Student: The target is phosphoserine phosphatase SerB from Lactobacillales, possibly just one domain of it. The binder is a nanobody of 116 residues. Here are the two sequences, each numbered straight along its own chain rather than by an antibody scheme.
Target sequence: MKKVKGLLVMDVDSTLIMEEGIDLLGEEAGVGEQVASITERAMRGELDFEEALRERVALLKGLPETVLDTILGRIHFTPGAKELVAELHKRGYKVAVVSGGFHQTVDILAERLNLDYVKANHLEIINGKLTGRVLGE
Starting nanobody: EVQLVESGGGQVETGGSLRLSCQASGSTLSSYIMAWFRQRPGKEREFVATIFRLNNITTYGSSVKGRFTISRDNAKSTVYLQMNSLKPEDTAVYYCYAYGLRSSSWGQGTQVTVSS

Structure prediction before any mutation:
Amino acid sequence: MKKVKGLLVMDVDSTLIMEEGIDLLGEEAGVGEQVASITERAMRGELDFEEALRERVALLKGLPETVLDTILGRIHFTPGAKELVAELHKRGYKVAVVSGGFHQTVDILAERLNLDYVKANHLEIINGKLTGRVLGE
Amino acid sequence: EVQLVESGGGQVETGGSLRLSCQASGSTLSSYIMAWFRQRPGKEREFVATIFRLNNITTYGSSVKGRFTISRDNAKSTVYLQMNSLKPEDTAVYYCYAYGLRSSSWGQGTQVTVSS
């Protein structure tokens, strides 16, 4: 029986996929410039990362949840991503990813890549619409 | 348009166990990633556990890992949450949540109360 050699932790958004989920959502909602402004304020130290996340997600209030399927169609795996994960598994590693994106999209991508663990944010969706909030943990 | 109904909540003493069930109807359970969330008194809903559609991957919130187990039975259209070693901090309304490519749905919730 092969033992698991370790757990590799990587960032989905820069390693396994080519797009940023919050940017795609901002574009679909028509608030891309506002999203960029909040990101810039956070980089200047005017907001911490959690505040910036909450402010950017607030701009998405009212967006229909079907937009998540739309942006999934716009997300592309980095060339070789599936092969990388398969090779790591063959070598006895489990693969975990951390994402600044949202479980509603990232979990579907994780199934397609056969990932072992996902940590991301949860969008709150009620009655088919984004509420503009993230759920806890 | 899946419809979710939770059951199995109730009152239990610290250290006890409960098994929650979530019955799905109106759509095929196997089409959805399934999760449990909970809302503790005065708090926002928080993540408890997820089980993926296509493989055996499950994930857990840090406060419940090692104590809670999510599982699914697609033939019975049911998702379960086995809760062991319960603590007063686990007192909450527990919600079943389904999400996939086109839609998501919440159940109405079931109350779990853990007494000291």
């Amino acid at each position: 029986m092969k033992k698991v050699k370790g757990l590799l932790v990587m960032d989905v958004d820069s390693t396994l996929i080519m797009e940023e989920g919050i940017d795609l959502l901002g574009e679909e909602a028509g608030v891309g410039e506002q999203v960029a402004s909040i990101t810039e304020r956070a980089m200047r130290g005017e907001l911490d990362f959690e505040e910036a996340l909450r402010e950017r997600v607030a701009l998405l209030k009212g967006l229909p949840e079907t937009v998540l399927d739309t942006i999934l169609g716009r997300i592309h795996f980095t060339p070789g991503a599936k092969e990388l994960v398969a090779e790591l598994h063959k070598r006895g590693y489990k693969v975990a990813v951390v994402s600044g994106g949202f479980h509603q999209t990232v979990d579907i991508l994780a199934e397609r890549l056969n990932l072992d663990y996902v940590k991301a944010n949860h969008l709150e969706i009620i009655n088919g619409k984004l509420t503009g909030r993230v759920l806890g943990e | 348009e899946v419809q979710l109904v939770e059951s199995g909540g109730g009152q239990v003493e610290t250290g006890g166990s409960l098994r929650l069930s979530c019955q799905a109807s109106g759509s095929t359970l196997s089409s959805y990633i399934m999760a449990w969330f909970r809302q503790r008194p005065g708090k926002e809903r928080e993540f408890v556990a997820t089980i993926f559609r296509l493989n055996n991957i499950t994930t857990y919130g840090s406060s419940v890992k090692g104590r809670f187990t999510i599982s699914r039975d697609n033939a019975k259209s049911t998702v379960y949450l086995q809760m062991n070693s319960l603590k007063p901090e686990d007192t909450a309304v527990y919600y079943c949540y389904a999400y996939g490519l086109r839609s998501s749905s919440w159940g109405q919730g079931t109350q779990v109360t853990v007494s000291s």
Where on the target does the binder sit?

Tutor: On a surface with many acidic residues and some greasy patches. One target helix offers Gln104, Asp107, Ile108 and Glu111, and another offers Glu65, Leu68, Asp69 and Leu72. Beside them lie a strand, Tyr117 to Lys119, and loops that include His122, Ile125, Leu135 and Gly136. The binder's CDR2 runs along Asp107 and Glu111, its CDR3 reaches both helices, and framework residues Phe37, Phe47 and Trp106 cover the loops. Keep in mind that every structure and every verdict here is a model's opinion of the interface; nothing has been measured at the bench.

Student: Start with CDR2. Does isoleucine in place of Phe52 disrupt the binder's association with the target?

Tutor: Yes, the association is predicted to be badly disrupted, so the starting design remains the baseline. Phe52 packs against the target's Asp107, Ala110, Glu111 and Val118. With isoleucine, the model can't settle on a binding arrangement. The smaller side chain probably gives up surface that this version of the interface relies on.

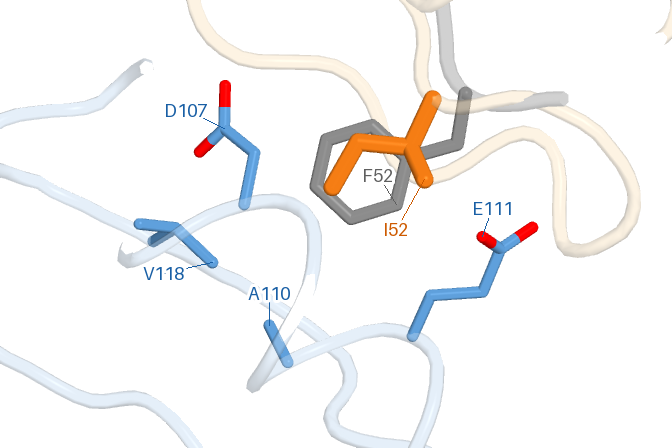
Isoleucine (orange) in place of Phe52 (gray), with the target's Asp107, Ala110, Glu111 and Val118 in blue. Throughout, dashed lines are the polar contacts of just the one model drawn; some don't hold up in repeat predictions, and the text doesn't count them.

Student: Next, a design with two CDR3 substitutions: leucine in place of Tyr99 and glutamine in place of Leu101. Could they cost the binder some of its grip on the target?

Tutor: Yes, the predicted grip loosens drastically, and the baseline stays put. Tyr99 packs on the target's Gln104 and Asp107 and hydrogen-bonds to Asp107, while Leu101 packs on Ile108. Neither replacement is placed with any confidence. Leucine's side chain can't hydrogen-bond, and glutamine sets a polar group against a greasy neighbor, so either could be to blame. The pair doesn't tell us which.

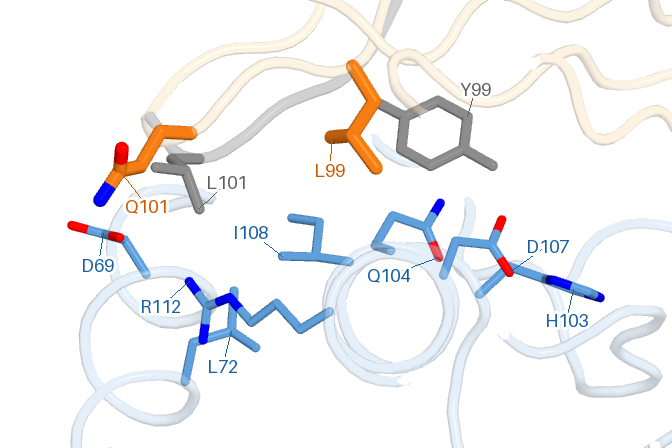
Leucine in place of Tyr99 and glutamine in place of Leu101, laid onto the earlier design's pose, near the target's Asp69, Leu72, His103, Gln104, Asp107, Ile108 and Arg112.

Student: What is the expected binding outcome of isoleucine in place of Phe52 together with asparagine in place of Ser103?

Tutor: Probably much diminished binding, so the baseline doesn't change. Phe52 has the packing we discussed, and Ser103, in CDR3, makes only slight contact with the target's Glu65. Once both are replaced, neither position has a trustworthy placement. The isoleucine substitution alone gave an equally large predicted drop, so asparagine at least doesn't rescue it. Its own effect can't be read from this design.

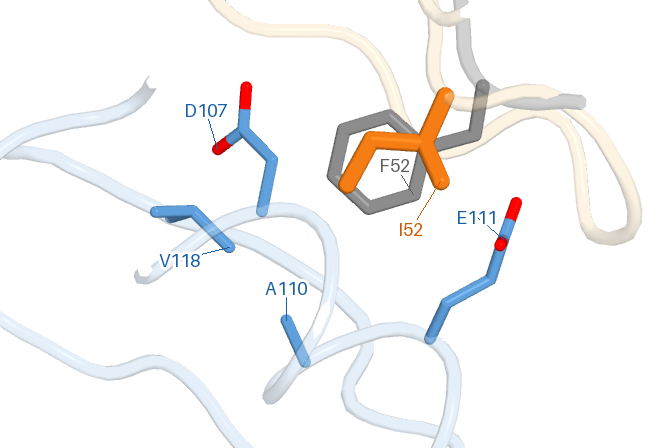
Isoleucine in place of Phe52, near the target's Asp107, Ala110, Glu111 and Val118.

Student: Moving to CDR1, does serine in place of Ile33 make the binder–target association less stable?

Tutor: Yes, it is predicted to become far less stable, and the starting design is still the baseline. Ile33 packs on the target's Asp107 and Glu111. With serine, no reliable pose emerges. Serine is much smaller, so the likely problem is lost bulk in an otherwise unchanged interface.

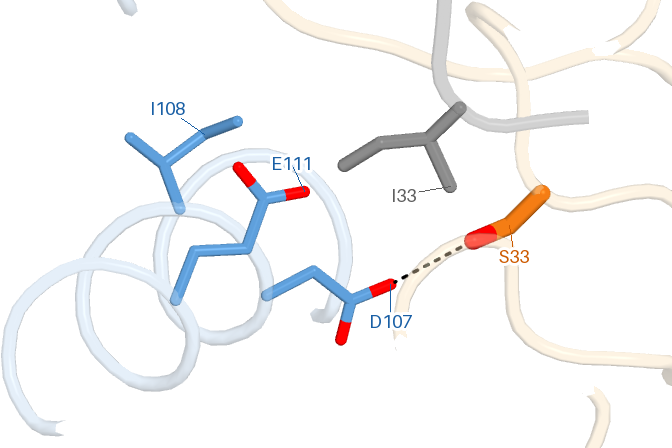
Serine in place of Ile33, near the target's Asp107, Ile108 and Glu111.

Student: And serine in place of Ile33 combined with isoleucine in place of Phe52? Do the two disrupt the association?

Tutor: No, the association is predicted to be promoted, by a clear margin, and this design becomes the baseline. Ser33 now hydrogen-bonds to the target's Asp107, and Ile52 packs on that same residue, though Phe52's other contacts are gone. Elsewhere, the side chain of Thr59 hydrogen-bonds to the backbone of Val118 and packs on Lys119, and Tyr99 reaches His103. Two backbone hydrogen bonds disappear, Arg45 to Gly136 and Arg53 to Glu111. A polar serine probably suits acidic Asp107 better than isoleucine did. Still, each substitution fared very badly alone, so the gain belongs to the pair.

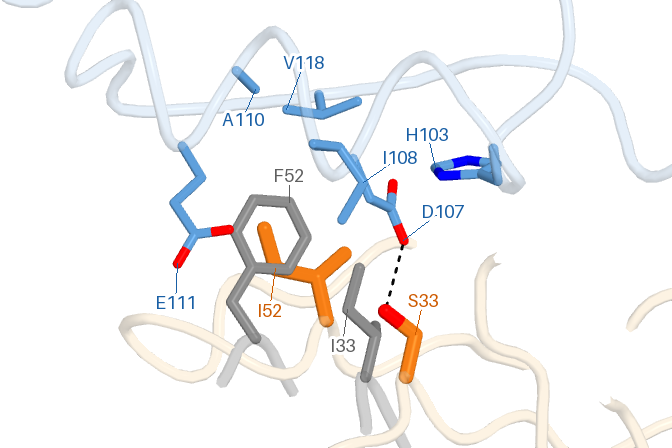
Serine in place of Ile33 and isoleucine in place of Phe52, near the target's His103, Asp107, Ile108, Ala110, Glu111 and Val118.

Student: On that baseline, could threonine in place of Leu54 plus asparagine in place of Arg102 cost the binder some grip?

Tutor: No, the predicted grip stays about as before, and the pair is not carried forward. In CDR2, Leu54 packs on the target's Glu111, and threonine does the same. In CDR3, Arg102 packs on Asp69, whereas asparagine only grazes Glu65, Thr66 and Asp69. One change may offset the other, or neither may matter much; this design can't separate them.

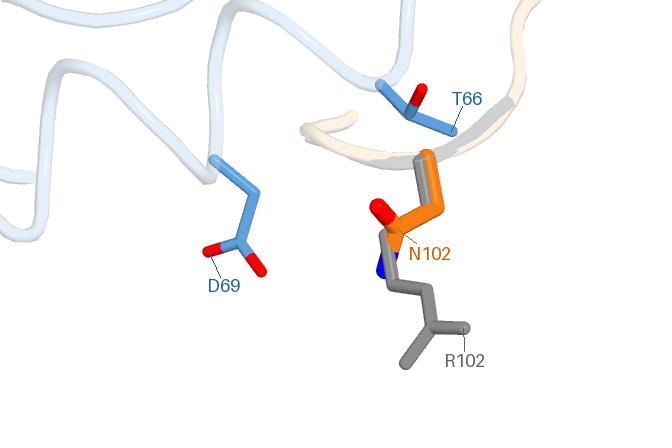
Asparagine in place of Arg102, near the target's Thr66 and Asp69.

Student: What is the expected outcome of asparagine in place of Ser103, now without other changes?

Tutor: Probably improved binding, by a clear margin, and asparagine joins the baseline. Ser103 made only slight contact with the target's Glu65; Asn103 hydrogen-bonds to it through its backbone. Tyr97's side chain also gains hydrogen bonds to the backbones of Leu123 and Ile125, and Ser104 now packs on Ile125. Because Asn103 bonds through its backbone, the benefit may come from a better-settled loop rather than from the new side chain touching the target.

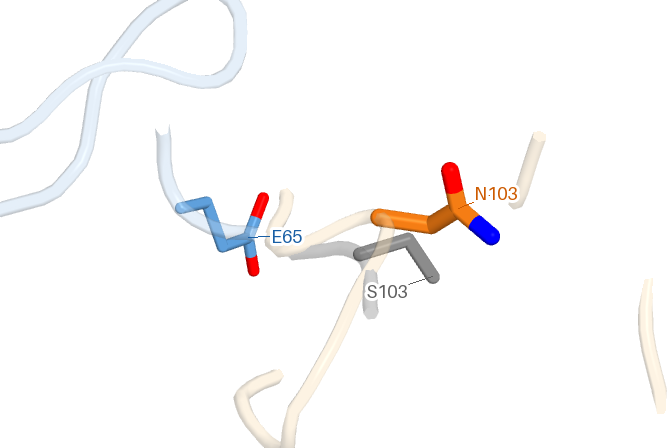
Asparagine in place of Ser103, near the target's Glu65.

Student: Its neighbor next. Does arginine in place of Ser104 make the association less stable?

Tutor: Yes, much less stable by prediction, so the baseline keeps serine. Ser104 hydrogen-bonds to the target's Glu65 through both backbone and side chain, and packs on Ile125. With arginine, the model has no firm view of how the binder docks. Arginine's positive charge ought to like Glu65, so its size is the likelier culprit.

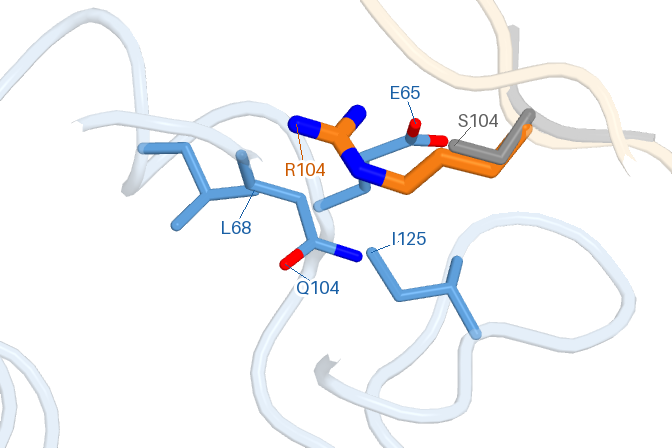
Arginine in place of Ser104, laid onto the earlier design's pose, near the target's Glu65, Leu68, Gln104 and Ile125.

Student: Does threonine in place of Arg102 disrupt the association?

Tutor: Yes, it is predicted to be disrupted, clearly though not drastically, and arginine stays in the baseline. There, Arg102 forms a salt bridge with the target's Asp69. Threonine packs on Thr66 and Asp69 but has no charge to offer, which probably explains part of the loss. Tyr97's hydrogen bonds to the backbones of Leu123 and Ile125 vanish too, as does Tyr99's to His122.

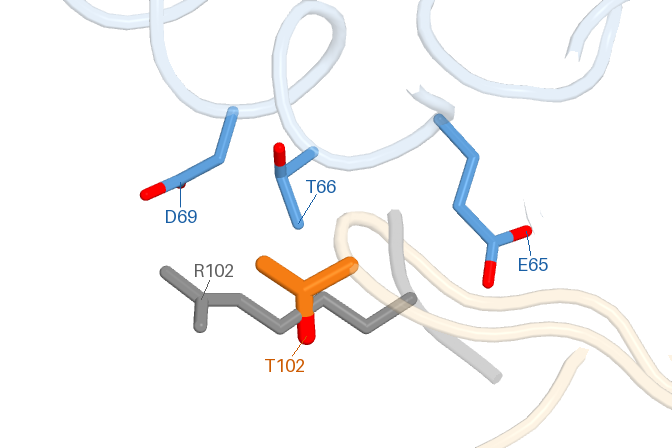
Threonine in place of Arg102, near the target's Glu65, Thr66 and Asp69.

Student: Could tyrosine in place of Leu101 cost the binder some of its grip?

Tutor: Yes, a great deal of it, according to the prediction, and the baseline is unchanged. Leu101 nestles among the target's Leu68, Asp69, Leu72 and Ile108. Tyrosine there leaves the model without a convincing pose. It is bulkier and carries a polar hydroxyl, so it probably fits this mostly greasy spot poorly.

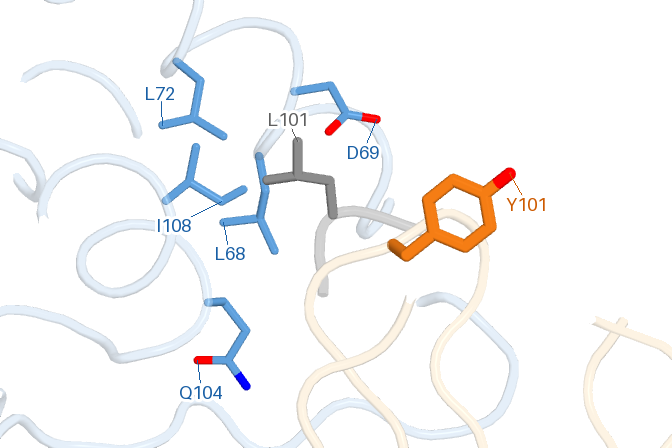
Tyrosine in place of Leu101, near the target's Leu68, Asp69, Leu72, Gln104 and Ile108.

Student: What is expected from tyrosine in place of Arg53, back in CDR2?

Tutor: Probably diminished binding, by a clear margin, so Arg53 stays. It packs on the target's Glu111 and forms a salt bridge with it. Tyrosine packs on Ile108 instead. The likely cost is the positive charge that answered Glu111.

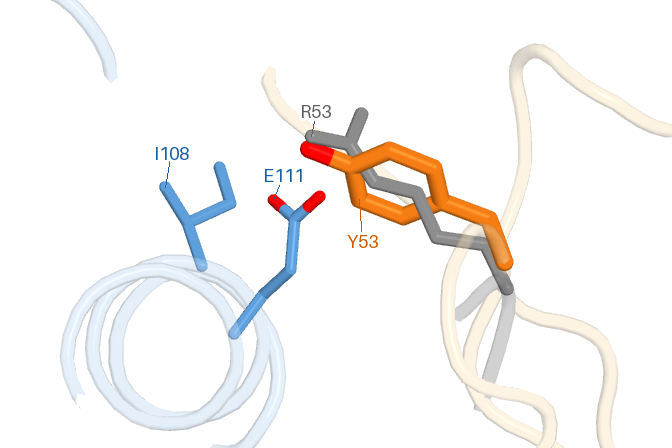
Tyrosine in place of Arg53, near the target's Ile108 and Glu111.

Student: Now a double: leucine in place of Ile52, and serine in place of Asn103. Is the association less stable?

Tutor: Yes, clearly less stable by prediction, and neither substitution is kept. Ile52 packs on the target's Asp107 and Val118, while leucine keeps only Asp107. Ser103 loses the backbone hydrogen bond to Glu65 and merely brushes against it. Tyr97's bonds to the Leu123 and Ile125 backbones go, as does Tyr99's to His122, though Arg102 now packs on Asp69. Undoing the helpful asparagine probably accounts for some of the damage, but leucine's share remains unknown.

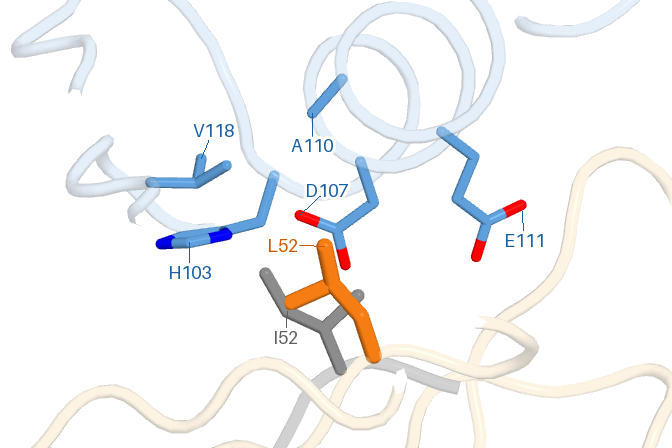
Leucine in place of Ile52, near the target's His103, Asp107, Ala110, Glu111 and Val118.

Student: Does asparagine in place of Arg102, this time as a single substitution, disrupt the association?

Tutor: Yes, the model predicts a clear disruption, and the baseline holds. The salt bridge to the target's Asp69 is lost, and asparagine packs on Thr66 instead. Tyr97 again loses its bonds to the Leu123 and Ile125 backbones, and Leu101 no longer packs on Leu68. As with threonine, the missing charge is a reasonable explanation. The earlier, neutral result came alongside Thr54 and on a baseline where Arg102 packed on Asp69 without a listed salt bridge.

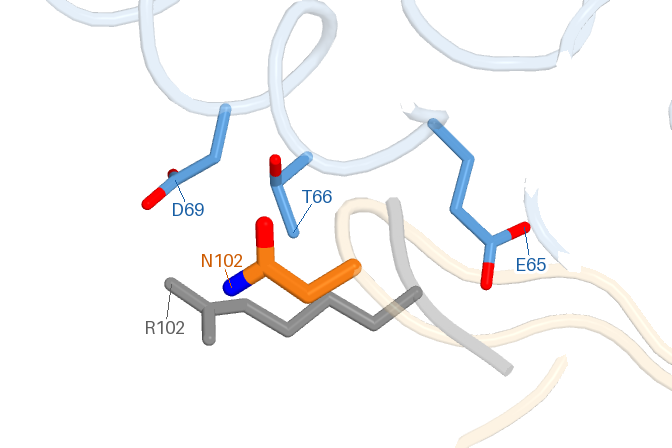
Asparagine in place of Arg102, near the target's Glu65, Thr66 and Asp69.

Student: Could tyrosine in place of Ile57, at the far end of CDR2, cost the binder some grip?

Tutor: Yes, the predicted loss of grip is large, so isoleucine remains. Ile57 packs on the target's Asp116 and Tyr117. With tyrosine, the predicted docking becomes too uncertain to interpret. The larger ring may simply not fit there.

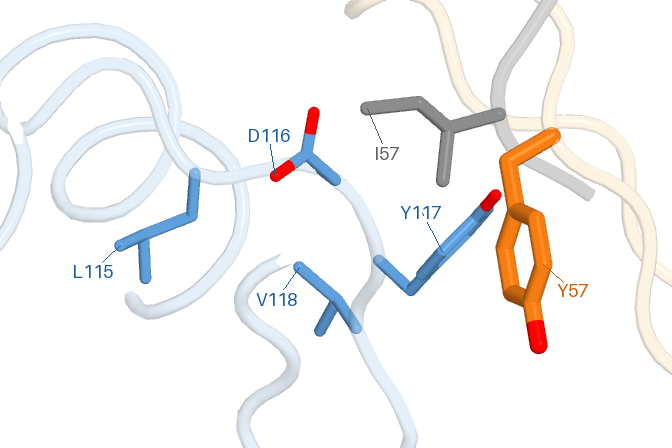
Tyrosine in place of Ile57, near the target's Leu115, Asp116, Tyr117 and Val118.

Student: What is the expected outcome of asparagine in place of Gly100?

Tutor: Probably much diminished binding, and the baseline keeps its glycine. Gly100 lies lightly against the target's Glu65, Leu68 and Gln104; asparagine holds no steady contact. Thr50 gains a hydrogen bond to His122 and Leu101 packs on Thr105, but Tyr97 loses both backbone partners and Asn103 loses Glu65. Glycine has no side chain, so adding one here probably disturbs the CDR3 loop.

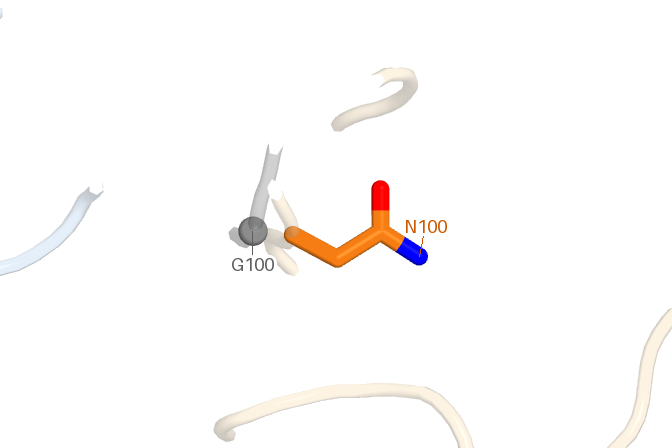
Asparagine in place of Gly100, with no target residue close enough to be drawn.

Student: Does tyrosine in place of Asn103 make the association less stable?

Tutor: Yes, far less stable in the prediction, so asparagine stays. Asn103's backbone hydrogen bond to the target's Glu65 can no longer be counted on, because the model finds no dependable pose. Tyrosine's bulk is the probable obstacle.

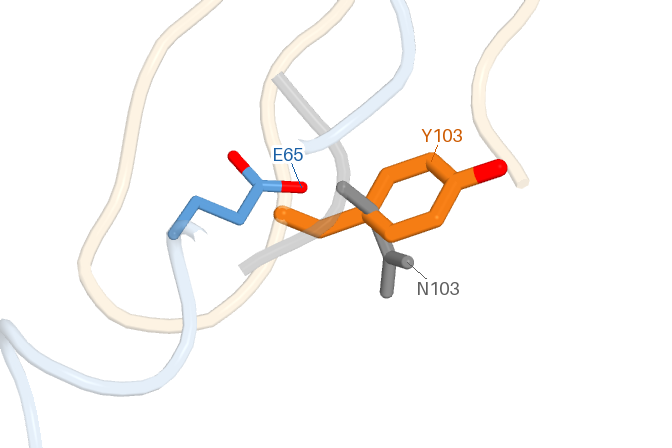
Tyrosine in place of Asn103, near the target's Glu65.

Student: Does lysine in place of Leu54 disrupt the association?

Tutor: No, the association is predicted to be clearly promoted, and lysine enters the baseline. The contacts explain little, since leucine and lysine both pack on the target's Glu111. A positive charge near that acidic residue is a plausible source of the gain, although no salt bridge is listed.

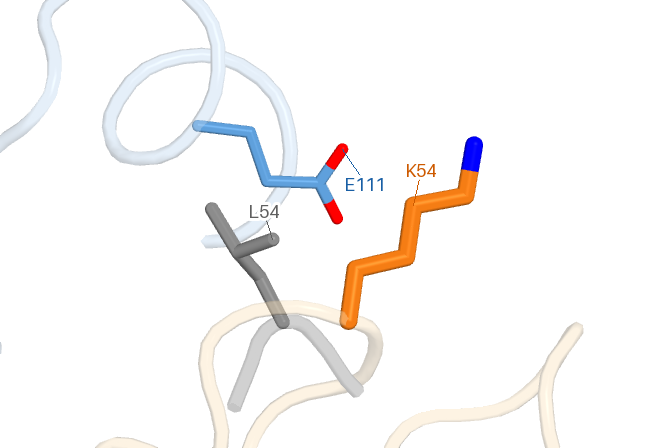
Lysine in place of Leu54, near the target's Glu111.

Student: Could asparagine in place of Ser33 cost the binder some grip?

Tutor: Yes, the grip is predicted to loosen severely, and serine stays. Ser33 hydrogen-bonds to the target's Asp107, but with asparagine no pose is credible enough to show a replacement contact. Asparagine is polar as well, so its extra size is the more likely trouble.

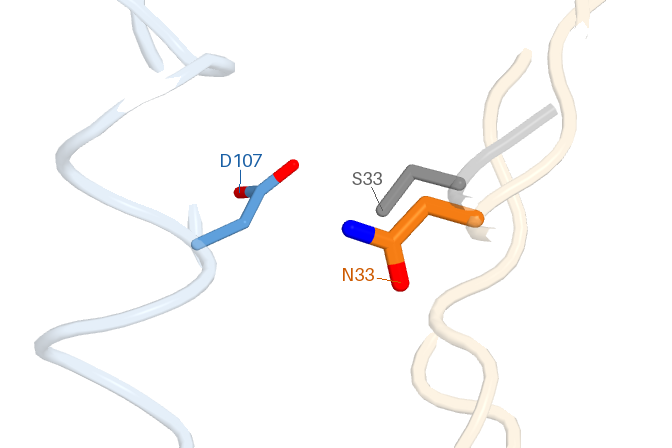
Asparagine in place of Ser33, near the target's Asp107.

Student: So which design comes out on top?

Tutor: The current baseline, with Ser33, Ile52, Lys54 and Asn103. It is predicted to bind far better than the starting design, and the model is confident of its interface.
Best design: EVQLVESGGGQVETGGSLRLSCQASGSTLSSYSMAWFRQRPGKEREFVATIIRKNNITTYGSSVKGRFTISRDNAKSTVYLQMNSLKPEDTAVYYCYAYGLRNSSWGQGTQVTVSS

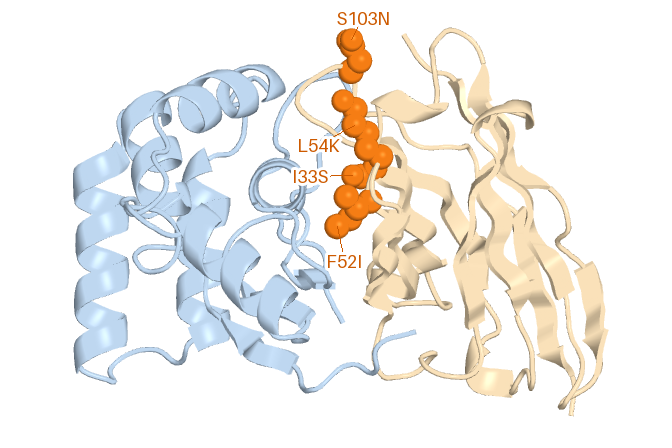
The whole complex, target in pale blue and binder in pale orange, with the side chains that differ from the start as orange spheres.

Student: What does this target want from a binder, then?

Tutor: Above all, the predictions favor positive charge facing its acidic residues. Arg53 answers Glu111 and Arg102 answers Asp69, and uncharged replacements tested singly did worse at both. Lysine at 54, also beside Glu111, beat leucine.

Facing Asp107, they favor a small polar residue at 33, specifically serine with isoleucine at 52. Those two should be treated as a unit, because either one alone in the starting design did badly. Asparagine at 33 is one to avoid.

In CDR3, position 101 calls for a compact greasy side chain among Leu68, Leu72 and Ile108. Tyrosine failed there, and glutamine failed in company with a change at 99. Tyr99 itself looks useful for its contacts with Asp107 and His122, but it was never tested alone. Near Glu65, the predictions favor glycine at 100, asparagine at 103 and serine at 104, and they count against bulk at 103 and 104. In CDR2, isoleucine at 57 is preferred to tyrosine beside Asp116 and Tyr117.

Tyr97, Phe37, Phe47 and Trp106 also carry contacts, mostly to the loops around His122, Ile125 and Leu135. None of them was varied, so keeping them is the cautious choice rather than a tested lesson.